The target is a bacterial type 12 methyltransferase.

Target sequence: MKQTPAHDIVNAELLSLVPLAARRIVEVGCMQGALARVVRQRSPSTDYVGIDIDPDYAQVAAAHCTEAFSCDIEKIEPARWDGLFPSDCWIFGDCLEHLRDPWLLLRRIRTAIDADGTLLVCVPNAQHWSVQWRLASGNFRYEDSGLLDRTHIRWFTRITLLEMFQNAGWRIEQGLTRNLAPVPQQEGILQAIRGFAVAGGFDPEQAAADALPFQYVFKLRPA

Starting minibinder: MIKKIEFDDKYYKEAYYWREGDDLYIKLYYLNPEGELLNSTVRFSDEDDFDAFLNYLLQFEKKR

Co-folded model of the target and the binder:
Amino acid sequence: MKQTPAHDIVNAELLSLVPLAARRIVEVGCMQGALARVVRQRSPSTDYVGIDIDPDYAQVAAAHCTEAFSCDIEKIEPARWDGLFPSDCWIFGDCLEHLRDPWLLLRRIRTAIDADGTLLVCVPNAQHWSVQWRLASGNFRYEDSGLLDRTHIRWFTRITLLEMFQNAGWRIEQGLTRNLAPVPQQEGILQAIRGFAVAGGFDPEQAAADALPFQYVFKLRPA
Amino acid sequence: MIKKIEFDDKYYKEAYYWREGDDLYIKLYYLNPEGELLNSTVRFSDEDDFDAFLNYLLQFEKKR
């Protein structure tokens, strides 16, 4: 299976939301461990488990985690799953959209995480204006990375993310957006989106606002 | 007062940080792996969290 290419960029929004007092962190989709490295520099006593489906990424990540291993988290063996607990922080950076059943996984974590636990997620916005533009033009080509990454099998918007979290027993404590710097085409496309919303009978300003985030980042707590 | 950091890095380009009341903010501009320029504003209510992140970013600051 061809994976999204690795990078060593630290997701600033996820880093900012990681609790300093976390005792044991589990990061799913850890890639080569860039986030783990920085978190452990800050908090050397924190246990950090890195999990990635790519065995080469997990091997590199092991230098930055207290433990790193390769598995498909949705097919993890029961004993290995049980060994991920107790834990008080779970992180999915650009990961949930690659899962077959993120709804079930979030419920499983909810039932097992510490009562004071934190769930951090970063997820692409399927409603971003560039995706709408590509769909409208028929240029909906699958790529090796980005919003149209061929390995994405679930597509989320603000509304469907909120539904997933609520149904899995999570409440939002903090939400952030990651945005593209404005490009010349953006305003014209946003006006077209407003026009589409008017024609479709829904709120044009909400439609434009929901088309701006490139990705959402959420800090979640047990409900 | 808003302060600026310029980076000498493949990905991080610049950041701005400031205080508003009890909160500390960083606005960060950076390239994603696809080469697209992203930005976000991160709010910190804990000064230790802010210091940890700022110190991380300063590793990439332009040098004389």

All structures and binding outcomes here are predictions from modelled complexes, not measurements.

## Variant 1

What does D51N+F53L do to the starting binder?

Predicted binding is improved, and this variant becomes the reference for comparison. In the binder's helix, F53 rests against target A12 and L15, whereas the smaller L53 meets target S16. Position 51 makes no lasting contact either way, but neither replacement can be credited alone.

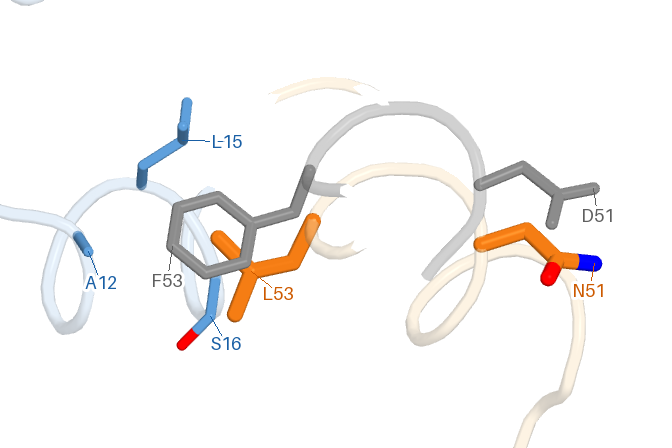
F53L and D51N near target A12, L15 and S16, with old side chains gray, new ones orange and target residues blue. Dashes in these pictures mark polar contacts in a single prediction; the discussion ignores those that don't recur across predictions.

## Variant 2

How does Y12K+Y30S compare with the reference?

It ranks far worse. Binder loop residue Y12 hydrogen-bonds to the backbone of target V10, while strand residue Y30 touches and hydrogen-bonds to target E13 and R178. The variant cannot be placed reliably, plausibly because lysine and serine cannot reproduce these tyrosine contacts.

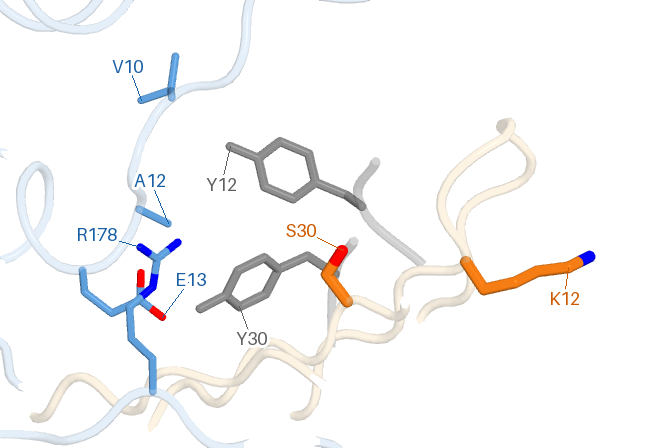
Y30S and Y12K laid onto the earlier pose, with target V10, A12, E13 and R178.

## Variant 3

What follows from A52P in the binder's helix?

Predicted affinity falls. A52 grazes target L20 and R42, and P52 sits more firmly against R42. Proline lacks the backbone hydrogen that helices use for bonding, which may outweigh the closer fit.

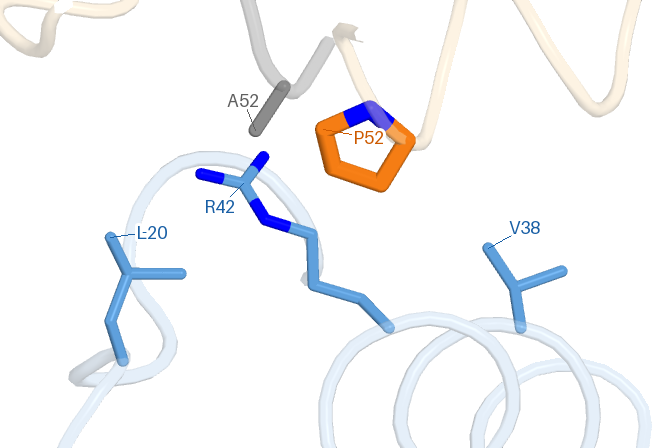
A52P beside target L20, V38 and R42.

## Variant 4

How does the loop replacement K10L fare?

It outperforms the reference in silico and is carried forward. K10 has no consistent partner, while L10 lies against target P5. This nonpolar contact probably explains the gain, although binder E34 loses its hydrogen bond to target S145.

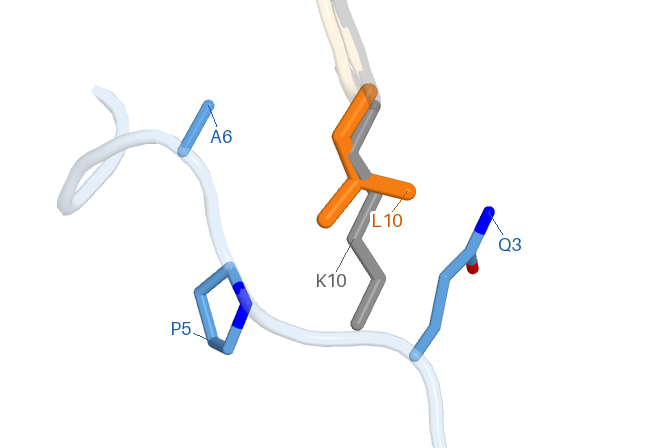
K10L with target Q3, P5 and A6.

## Variant 5

What is the effect of L10K+N55E?

Predicted binding is greatly reduced, so L10 stays. Restoring lysine removes the contact with target P5, even as binder E34 gains hydrogen bonds to target S145 and G146. Helix position 55 has no stable contact before or after, leaving any cost of the glutamate unexplained.

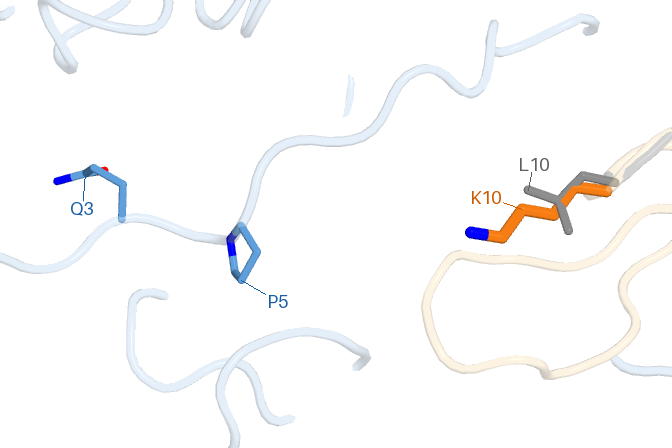
L10K near target Q3 and P5.

## Variant 6

Where does E36R+R43Q rank?

It ranks far worse, with no dependable binding arrangement. On the binder's fourth strand, E36 leans on target L180 and R43 makes a backbone hydrogen bond to target Q174. Both replacements alter charge and might unsettle this strand, but their effects cannot be separated.

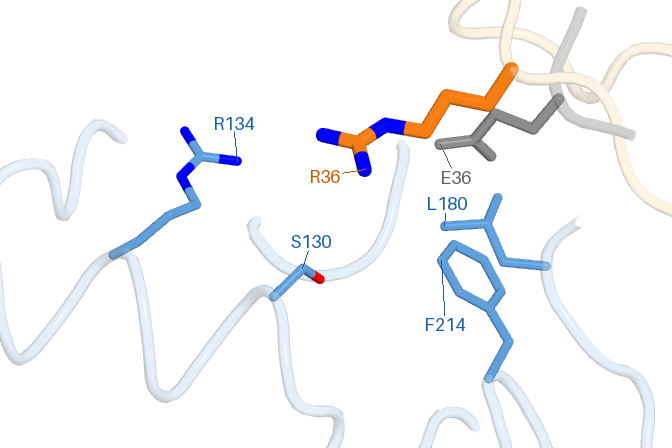
E36R among target S130, R134, L180 and F214.

## Variant 7

What happens with L28Y+R43N?

The modelled interface deteriorates sharply, and the binder's placement becomes uncertain. Its strand residue L28 only brushes target A12, yet a larger tyrosine may not fit there. Alternatively, asparagine at 43 may disturb the strand's backbone bond to target Q174.

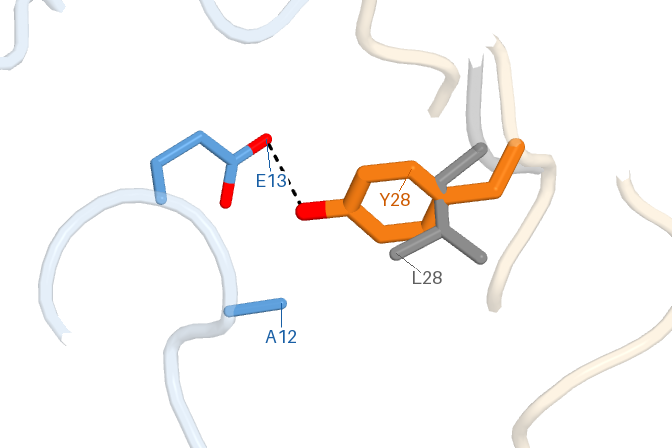
L28Y beside target A12 and E13.

## Variant 8

How does the helix pair D49N+F60M perform?

It underperforms badly in silico. D49 skims target L20, whereas N49 touches and hydrogen-bonds to target R42. However, M60 gives up F60's contact with target H7, and binder Y30 and P33 lose target E13 and I9, respectively. These losses appear to outweigh the gains, which include bonds from binder E34 to target S145 and G146.

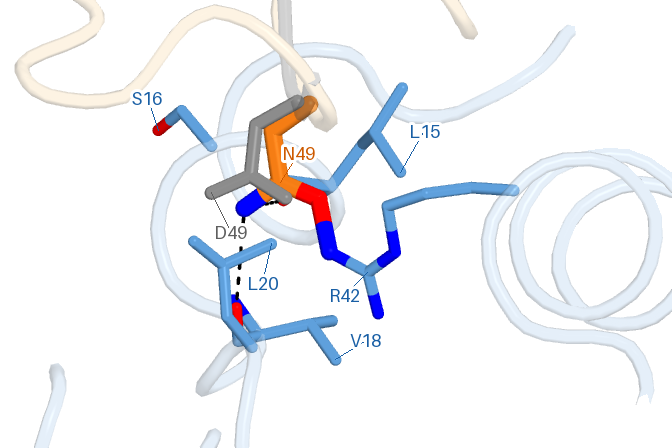
D49N near target L20 and R42, with the old binder laid onto the new pose.

## Variant 9

What does L38F do to predicted affinity?

It falls steeply. L38, on the binder's fourth strand, nestles against target L180 and F214. With phenylalanine no trustworthy complex emerges, suggesting that size and shape matter here as well as hydrophobicity.

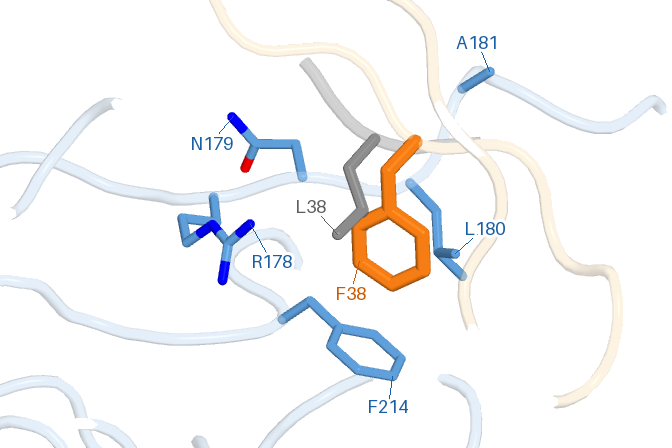
L38F with target N179, L180 and F214.

## Variant 10

What comes of Y12E?

Predicted binding is much reduced, and the binder has no well-defined position. The replacement removes the tyrosine that bonds to the backbone of target V10. Together with variant 2, this suggests that a charged, flexible chain is a poor substitute for the ring.

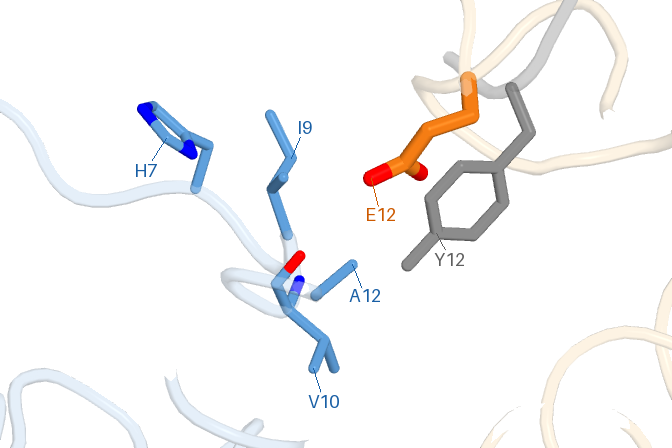
Y12E near target H7, I9, V10 and A12.

## Variant 11

How does E34A+L53I compare?

It ranks far worse. Alanine retains only a trace of E34's contact with target S145. I53 keeps L53's contact with target S16 and adds L15, while binder D49 settles against target L20. These mixed changes do not readily explain so large a drop.

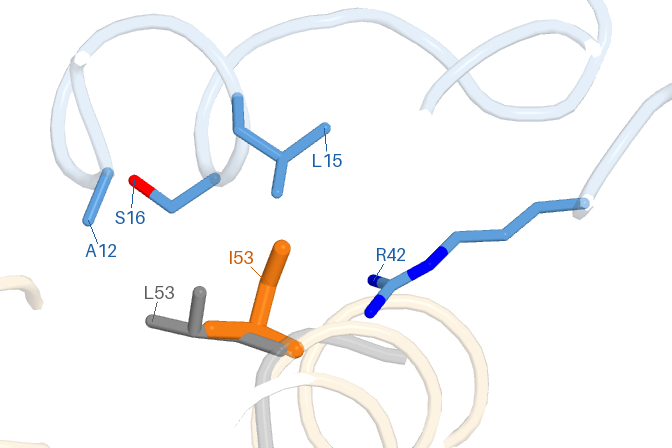
L53I with target A12, L15, S16 and R42.

## Variant 12

What results from N39E+L53F?

Predicted binding is essentially unchanged, and the reference stays. E39 keeps the strand's backbone pairing with target N179 and adds contact with A181, while F53 trades target S16 for V10, A12 and L15. The binder shifts, gaining some further contacts but losing Y30's bond to target E13. Gains and losses may cancel.

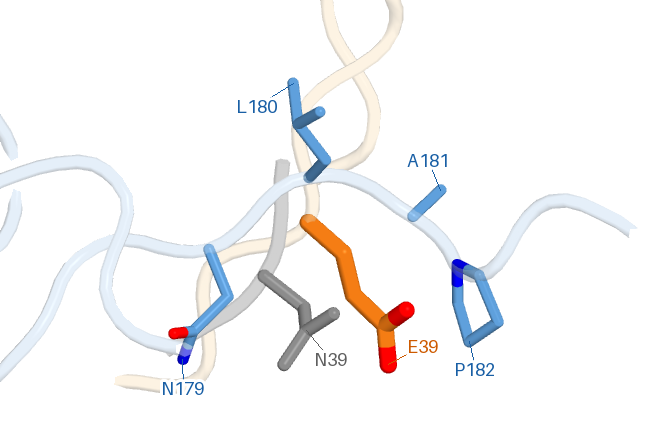
N39E beside target N179, L180, A181 and P182.

## Variant 13

How does the model respond to N32D+A52D?

Predicted affinity falls sharply. Like A52, D52 touches target L20, and it adds a salt bridge to target R42. D32 grazes target I9 and F214, where N32 has no regular contact. Placing charges beside nonpolar residues may cost more than the salt bridge returns.

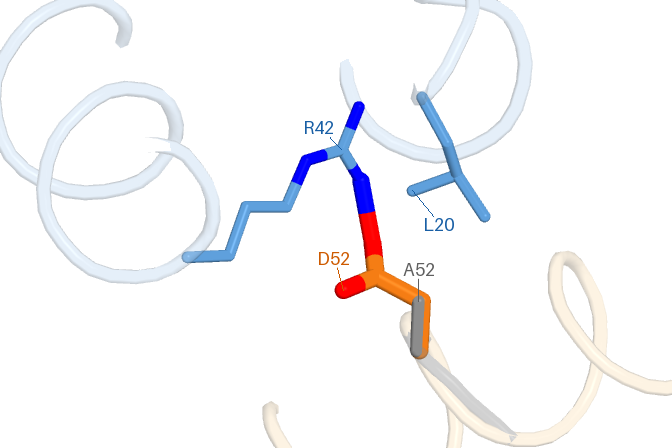
A52D with target L20 and R42.

## Variant 14

What does Y11F do?

It strongly underperforms in silico, yielding no reliable placement. Binder loop residue Y11 rests on target I9. Phenylalanine lacks only the hydroxyl, so that group seems important, although the contacts do not show why.

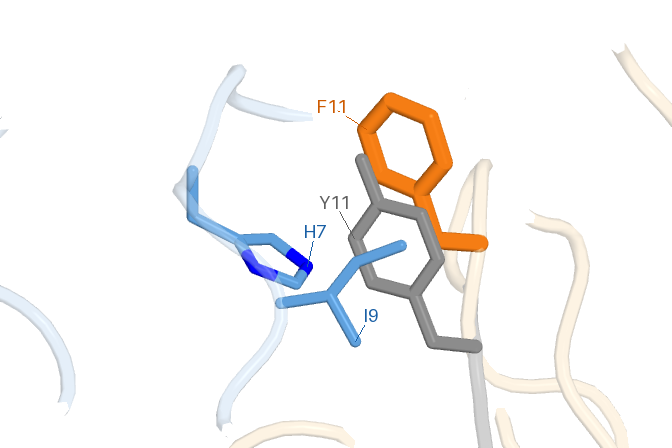
Y11F near target H7 and I9.

## Variant 15

How does M1G+E36Q fare?

Predicted affinity rises, making this the new reference. Q36 preserves E36's contact with target L180, and binder E34 regains its hydrogen bond to target S145. A neutral amide may suit the neighbouring leucine better than a charge does. Position 1 has no persistent contact either way, but M1G could still contribute.

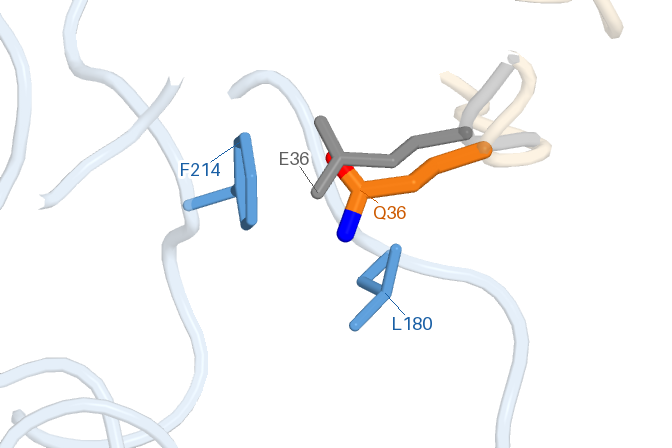
E36Q beside target L180 and F214.

## Variant 16

What is the outcome of Y11E+N39E?

The modelled interface deteriorates greatly. E11 keeps Y11's contact with target I9 and adds H7, while E39 again pairs with target N179 and touches A181. The binder shifts, its Y30 loses target E13, and its E34 approaches the like-charged target E143. Variants 12 and 14 cast suspicion on the loss of Y11, though Y11E is not tested alone.

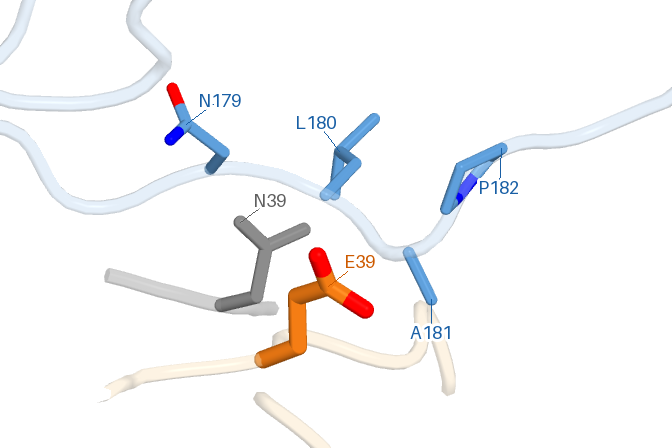
N39E with target N179, L180, A181 and P182.

## What the predictions favor

The best design is variant 15, which carries M1G+K10L+E36Q+D51N+F53L. It ranks far better than the start and has a confidently modelled interface.

Final sequence: GIKKIEFDDLYYKEAYYWREGDDLYIKLYYLNPEGQLLNSTVRFSDEDDFNALLNYLLQFEKKR

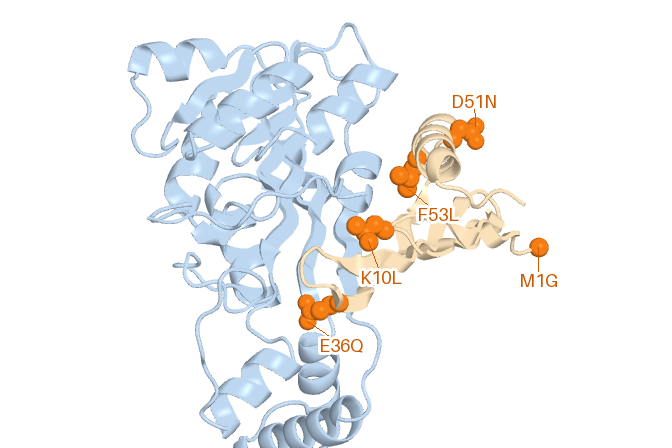
The final complex, with the target pale blue, the binder pale orange and side chains that differ from the start as orange spheres.

The predictions favor a binder strand whose backbone bonds through L37, N39 and R43 to target A181, N179 and Q174. Along it, they favor leucine at 38 against target L180 and F214, and probably a neutral side chain at 36. Binder S40 adds a hydrogen bond to target E13, while nonpolar V42 and F44 meet target L176 and S16.

Binder tyrosines carry much of the rest: Y11 on target I9, Y12 bonded to V10, Y30 bonded to E13 and R178, and Y56 against V10, L15 and V38. Leucine at binder position 10 suits target P5, and position 53 is nonpolar throughout, with leucine in the best design.

The predictions argue against replacing binder Y11 or Y12, enlarging L38 to phenylalanine, or putting proline at 52. Paired replacements also suggest keeping Y30, R43 and F60 and avoiding new charges beside nonpolar target residues. An extra hydrogen bond or salt bridge does not by itself ensure better predicted binding.